Minibinder design against a SET domain-containing protein

The target was a SET domain-containing protein from Agaricomycetes.

Target sequence: MPPNQWPSNVQYISTCSYHFSVPKDMRAFLADGATSVEKTNSQSLVVIRRISSPTHPAKGQFGLFSTSKIPTKTHIVDYIGEIHCDEREDSDYDLSLYRDGDLSVGIDASRMGNEGRFVNDYRGVQDKPNAICVDARTRSGLTMRIESCRTIKKGEEILVSYGKAWWQARRLAE

Starting binder sequence: MKTLKEKIREFFIWLYGSTDKDFEELGIDFEKMTPEEVRRKLKKNGVNLFSDFKPYLEYYLEKTK

Backbone model:
């Protein structure tokens, strides 16, 4: 069953789905190490909540909040969605995963995904992010992992840096 | 006194970490393009927000007058 607050027009999935635009050799590379056994079936670290703070830039939208104290360097959630190589120009949920020359691989969570799609940027909320996005080989293959970079208190919003941190993360993964 | 277009340029630098070199390489012209058009060009280079960027733009413009 999808978590509370899950949008009705988005399929909840726990492992990435590969769109047919992903070439066979690229799919083999991306899926290397993936298994059918789910070890991270727990979603107890996070909850989706509507943002009500009047000073939050995303007020009225949803964010991802911790359910308990999260120590630094903790795997919080993976960014799950549809892995694709075609253009998704109008998606607000399409993250760059990998580039190989002219081939761009994204994870698009506009139609299917998990809680990762609700993580917001720290700007306008606090002075520093408390989490980072790193690429990692997971049980779903290569994907983006959301990991704490400092202690997150119970009920605190999980916040990353999408700007410079996204550029730097992509460069380091290369 | 900064124009609206200059503030919008600063917003994209602030939020996305873009540089003037990035804008030049991508053919981004803040005098001719809407913020949505700029976002779409940046997105093709692997940068996107998980939510609508417009509230963040409104926030930025209010904070900077």
């Amino acid at each position: 069953m999808p978590p509370n607050q899950w949008p009705s027009n988005v399929q909840y999935i726990s492992t990435c789905s590969y769109h047919f635009s992903v070439p066979k050799d690229m799919r083999a590379f991306l899926a290397d190490g993936a298994t059918s056994v789910e070890k991270t079936n727990s979603q107890s670290l996070v909850v989706i909540r509507r943002i009500s703070s009047p000073t939050h830039p995303a007020k009225g939208q949803f964010g991802l909040f911790s359910t308990s104290k999260i120590p630094t360097k903790t795997h919080i959630v993976d960014y799950i969605g549809e892995i694709h190589c075609d253009e998704r120009e109008d998606s607000d949920y399409d993250l760059s995963l990998y580039r190989d020359g002219d081939l761009s691989v994204g994870i698009d969570a506009s139609r299917m995904g998990n809680e990762g799609r609700f993580v917001n940027d720290y700007r306008g909320v606090q002075d520093k992010p408390n989490a980072i996005c790193v690429d990692a080989r997971t049980r779903s293959g290569l994907t983006m992992r959301i990991e704490s970079c400092r202690t997150i208190k119970k009920g605190e919003e999980i916040l990353v840096s999408y700007g410079k941190a996204w550029w730097q993360a992509r460069r380091l993964a290369e | 006194m900064k124009t609206l277009k200059e503030k919008i340029r600063e917003f994209f630098i602030w939020l996305y970490g873009s540089t003037d070199k990035d804008f030049e390489e991508l053919g981004i012209d803040f005098e001719k393009m809407t913020p949505e058009e700029v976002r779409r060009k940046l997105k093709k280079n692997g940068v996107n927000l998980f939510s609508d960027f417009k509230p963040y733009l409104e926030y930025y413009l209010e904070k900077t007058k």

All structures and binding effects here were predicted from computer models of the interface, not measured.

Step 1 was K44R+V47N+N48H: no clear change in predicted binding. R44 traded a backbone hydrogen bond to target R99 for a salt bridge with target E87, and the contact at binder position 47 moved from target W167 to K164. H48 lay against target L95 and hydrogen-bonded to the backbone of D94 and S96, which N48 had only skirted. The new contacts brought no evident advantage, so the starting binder remained the working design.

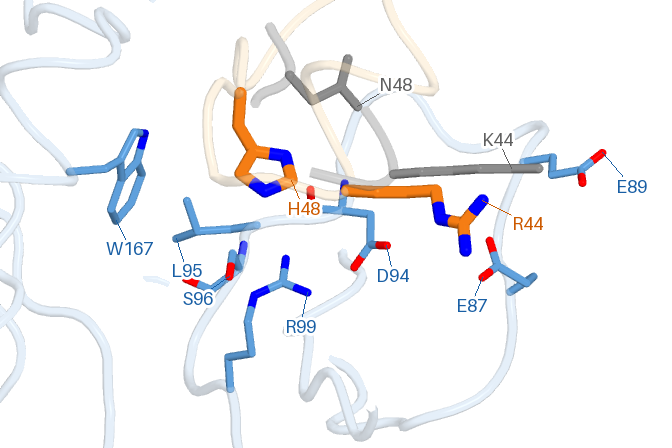
N48H and K44R near target E87, D94, L95 and S96, with old side chains gray, new ones orange and target residues blue. The close-ups each come from a single predicted structure, whose polar contacts are dashed; the text counts only contacts that most of the models share.

Carrying R40A+K43E+Y59T in step 2, the binder was predicted to attach less firmly. No reliable pose emerged. On helix 3, R40 and K43 had formed salt bridges with target D90 and D94, while Y59 on helix 4 had rested on target P57 and G124. Removing one positive charge and reversing another probably suited the acidic patch poorly. The edits were dropped.

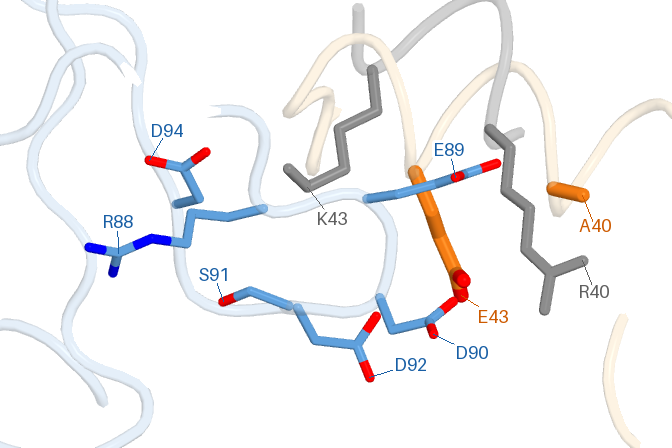
K43E and R40A near target D90 and D94, with the variant laid onto the earlier pose.

With R40K+N45E in step 3, predicted affinity was about level with the working design's. K40 lost the salt bridge to target D90 and only grazed E89, and the backbone hydrogen bond from binder position 45 moved from target R170 to R99. That salt bridge therefore seemed dispensable here, at least with the positive charge retained. Neither edit was kept.

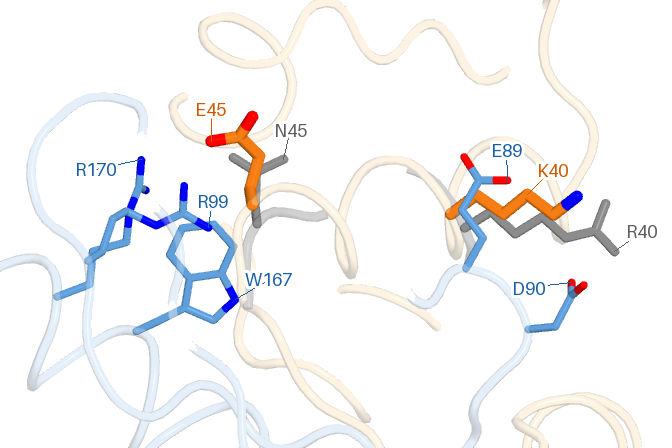
N45E and R40K near target E89, D90, R99 and R170.

Step 4 was L15I+G17E+G46Y: a better binder, by prediction. I15, on helix 1, preserved the leucine's packing and backbone hydrogen bond with target R123. In the adjoining loop, E17 added a salt bridge to that arginine, where glycine had no side chain to offer. Y46 settled against target R99, and binder D22 paired with target K164. Matching these basic residues with acids plausibly helped, though no edit was tested alone. This became the working design.

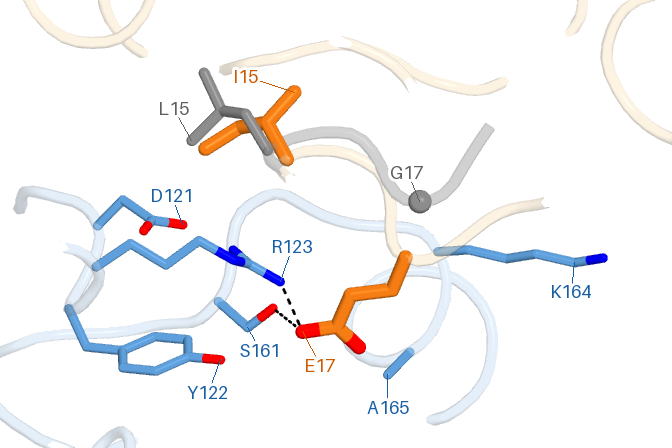
L15I and G17E near target D121, R123 and K164.

Carrying E17F+D22N+R40L in step 5, the binder was expected to hold far less firmly. The model could not place it with confidence. The edits removed the acids that had paired with target R123 and K164, along with the positive charge beside target E89. Lost charge complementarity was a likely cause, and the variant was discarded.

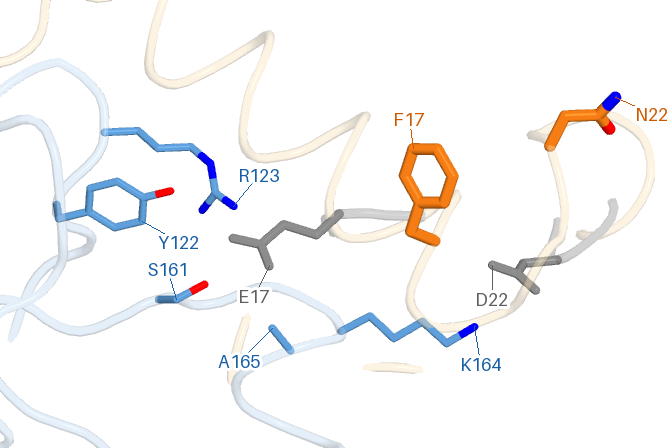
E17F and D22N near target R123 and K164, with the variant laid onto the earlier pose.

For I15L+F50L in step 6, computed affinity fell below the working design's. L15 kept its backbone hydrogen bond to target R123 but no longer packed against it. In the loop after helix 3, F50 had nestled among target Y79, L95, V119, V160 and Y162, of which the smaller leucine reached only Y162. Binder D22 also lost its salt bridge to target K164. Which loss mattered was unclear, and the pair was not kept.

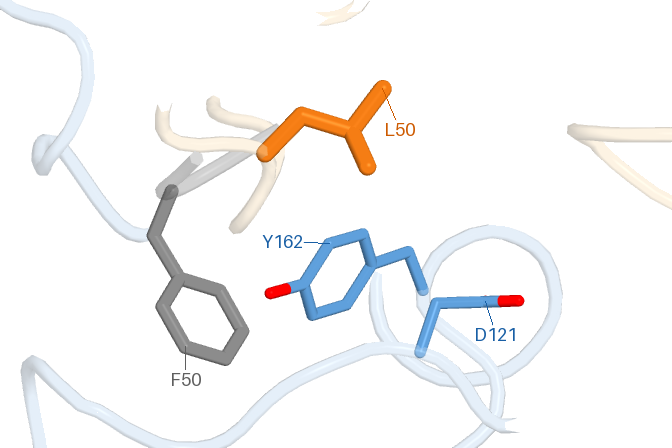
F50L near target D121 and Y162, with the old binder laid onto the new pose.

Step 7 was I15Q+F50Y+Y59I: a far worse predicted binder. With no dependable pose, only the old contacts offered clues. Glutamine put a polar group where I15 had packed on target R123, tyrosine added a hydroxyl in the largely hydrophobic site of F50, and isoleucine removed the ring over target P57. Any of these could have hurt, and none was carried forward.

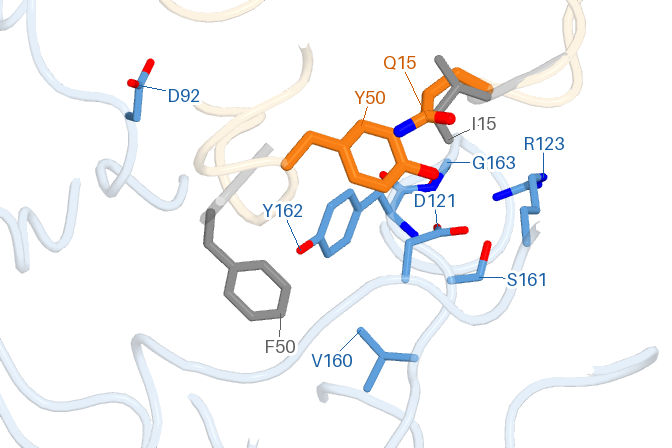
F50Y and I15Q near target R123, V160 and Y162, with the variant laid onto the earlier pose.

Carrying S18D+K44R+F50W in step 8, the binder was predicted to attach much more weakly. Again its placement was uncertain. S18 had made no consistent target contact, and K44R, at a residue paired with target E87, had been tolerated in step 1. That cast suspicion on tryptophan being too bulky for the F50 site, without clearing the other edits. The working design stood.

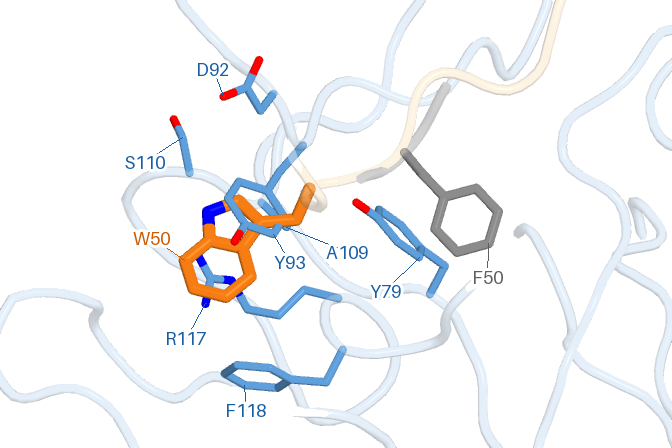
F50W near target Y79, Y93 and R117, with the variant laid onto the earlier pose.

With F50L+D52N in step 9, predicted affinity rose above the working design's. L50 again kept only target Y162 from the phenylalanine's contacts. D52 had sat close to the like charge of target D92, whereas neutral N52 hydrogen-bonded to target N120 and packed on A58 and Q61. Since F50L had also appeared in step 6, relieving this repulsion was the likelier benefit, although that step had changed I15 too. Both edits were adopted.

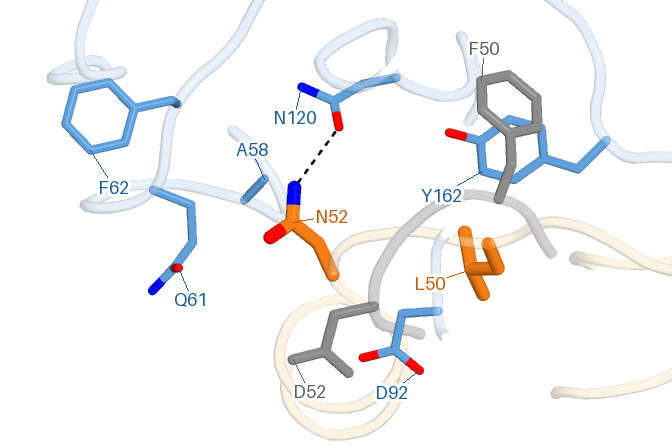
F50L and D52N near target Q61, D92, N120 and Y162, with the old binder laid onto the new pose.

Step 10 was E17D+K43D: a much poorer binder in the model. The shorter D17 still formed a salt bridge with target R123, but the pose shifted. K43 had hydrogen-bonded to the backbone of target R88, E89 and S91, and D43 found no stable partner. As in step 2, an acid at this position may have been repelled by the target's acidic patch. The edits were dropped.

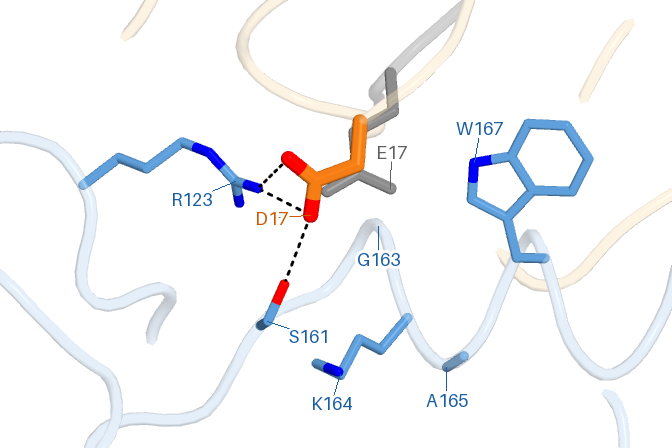
E17D near target R123, S161 and W167.

Carrying Y16L+R40K+Y59W in step 11, the binder was expected to attach far less firmly. No convincing pose was found. Y16 had packed on target Y162, R40 had paired with target D90, and Y59 had covered target P57 and G124. R40K had been tolerated in step 3, and the old contacts did not single out a cause. Nothing was kept.

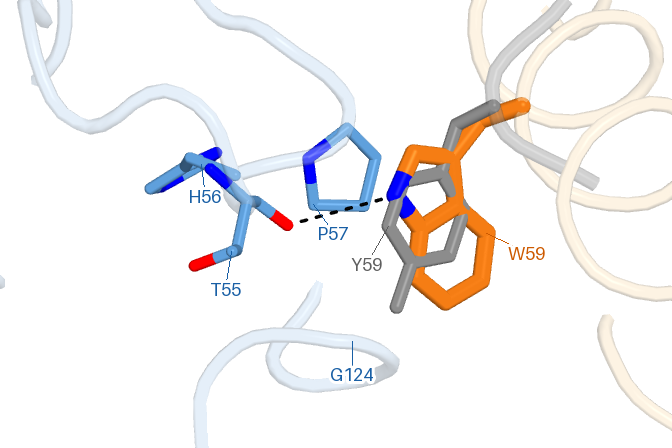
Y59W near target T55, P57 and G124.

For E17M+Y59W in step 12, computed affinity dropped far below the working design's. Uncharged M17 gave up the salt bridge to target R123 and merely lay against A165. W59 retained the tyrosine's packing on target P57 and G124 and added a hydrogen bond to the backbone of T55. The lost salt bridge looked the more likely problem, and the working design was unchanged.

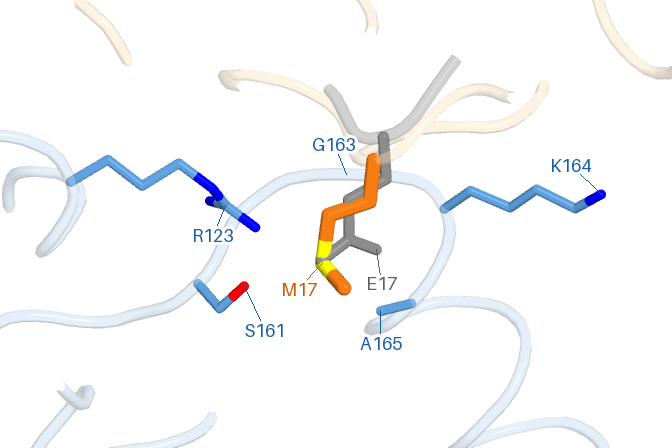
E17M near target R123 and A165.

Step 13 was Y16W+N45Q+L50A: far weaker predicted binding. The model gave no trustworthy pose. Y16 and L50 had both packed on target Y162, while N45 had only brushed target R99. Enlarging one neighbor of Y162 and cutting back the other may have spoiled the fit there. The variant was set aside.

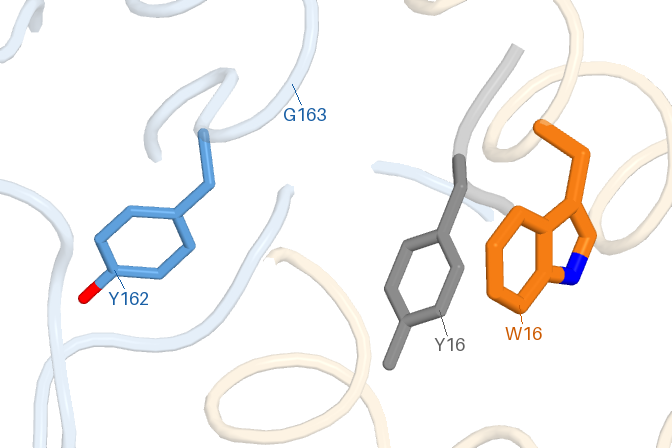
Y16W near target Y162 and G163.

Carrying S51A+F53W in step 14, the binder was predicted to attach more firmly. A51 lost the serine's hydrogen bonds to target D92 and Y162 but packed on D92 and Y93. W53, on helix 4, just reached target D92, where F53 had made no lasting contact. Nearby, binder L50 gained contact with target N120 and binder N52 bonded to the backbone of target F62. The loop may have seated better, though the contacts did not clearly explain the gain. Both edits joined the working design.

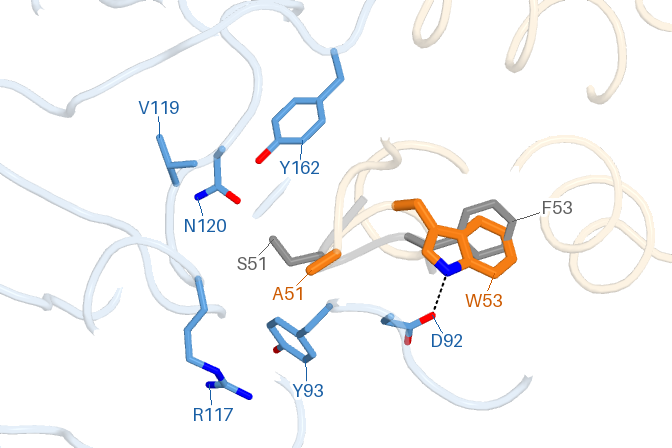
S51A and F53W near target D92, Y93 and Y162.

With W14Y+E17A+A51Y in step 15, predicted affinity was far lower than the working design's. The binder had no well-defined pose. W14 had packed on target R123 and E17 had paired with its charge, so both edits probably loosened the hold on that arginine. Tyrosine may also have crowded the spot beside target D92 and Y93, previously held by small residues. None was retained.

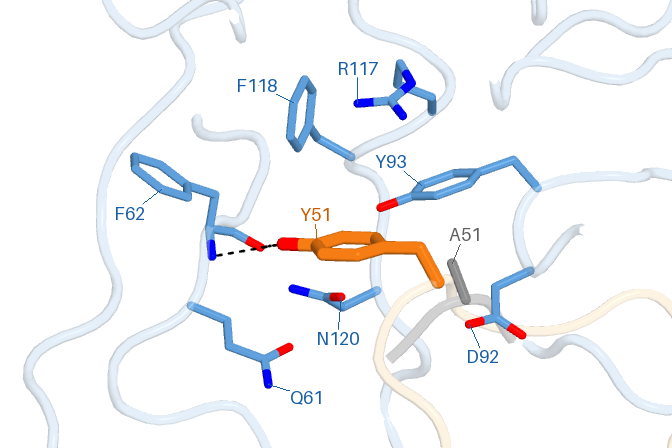
A51Y near target D92, Y93 and N120, with the variant laid onto the earlier pose.

Step 16 was Y16L+Y46G+Y59W: a stronger predicted binder. L16 gave up the tyrosine's contacts with target Y162 and K164, and restoring G46 cost little, as Y46 had by then only grazed target S96. W59 again packed on target P57 and G124 and bonded to the backbone of T55, this time with binder E17 still paired to target R123. Y16L and Y59W had both been in the far weaker variant of step 11, so their effect apparently depended on the rest of the sequence. All three edits entered the working design.

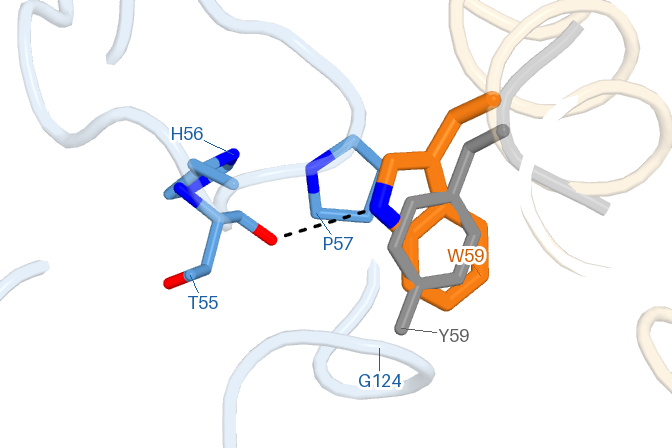
Y59W near target T55, P57 and G124.

Carrying L26E+R39P in step 17, the binder was expected to attach much less firmly. E26 gained a salt bridge with target R170 and packed on W166, where leucine had made no regular contact. However, P39 lost the arginine's salt bridge to target D92 and its hydrogen bonds to the backbone of E89 and S91. Proline may also have distorted helix 3, since binder K43 lost contacts too. The edits were dropped.

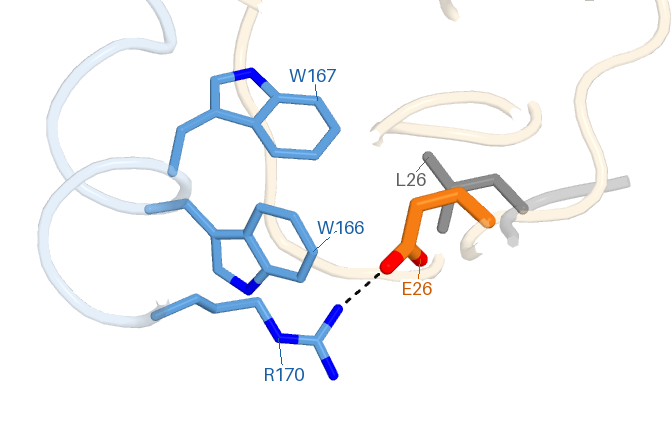
L26E near target W166 and R170.

The best design came from step 16 and carried L15I+Y16L+G17E+F50L+S51A+D52N+F53W+Y59W relative to the start. It was predicted to bind far better than the starting binder, with a confidently modelled interface.

Final binder sequence: MKTLKEKIREFFIWILESTDKDFEELGIDFEKMTPEEVRRKLKKNGVNLLANWKPYLEWYLEKTK

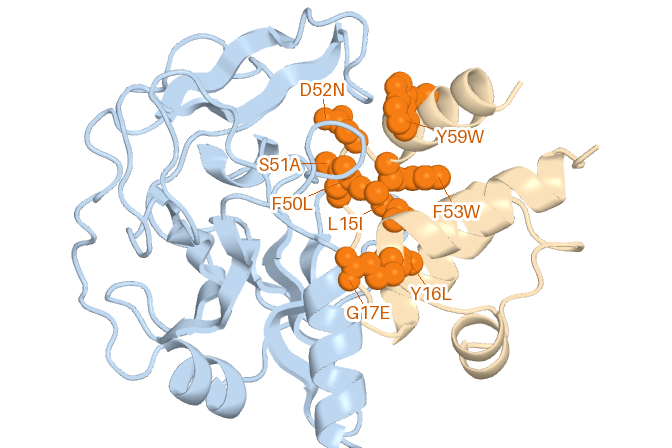
The final complex, with the target pale blue, the binder pale orange and side chains that differ from the start as orange spheres.

The predictions favored a binder that gripped target R123 with hydrophobic W14 and I15 and acidic E17, and met the target's acidic stretch from E89 to D94 with basic R39, R40 and K43. In the loop after helix 3, they favored a medium-sized hydrophobic residue at 50 against target Y162, a small one at 51 against target Y93, and neutral, polar N52 toward target N120. On helix 4, aromatic Y56 and W59 covered target P57, and W53 ended up hydrogen-bonded to target D92.

The predictions disfavored variants that replaced E17, put an acid at binder position 43 or proline at 39, placed tyrosine, tryptophan or alanine at 50, added bulk at 51, or removed the ring at 59. An acid at 52, beside target D92, also looked best avoided. Because every step combined edits, these preferences remained inferences about individual positions.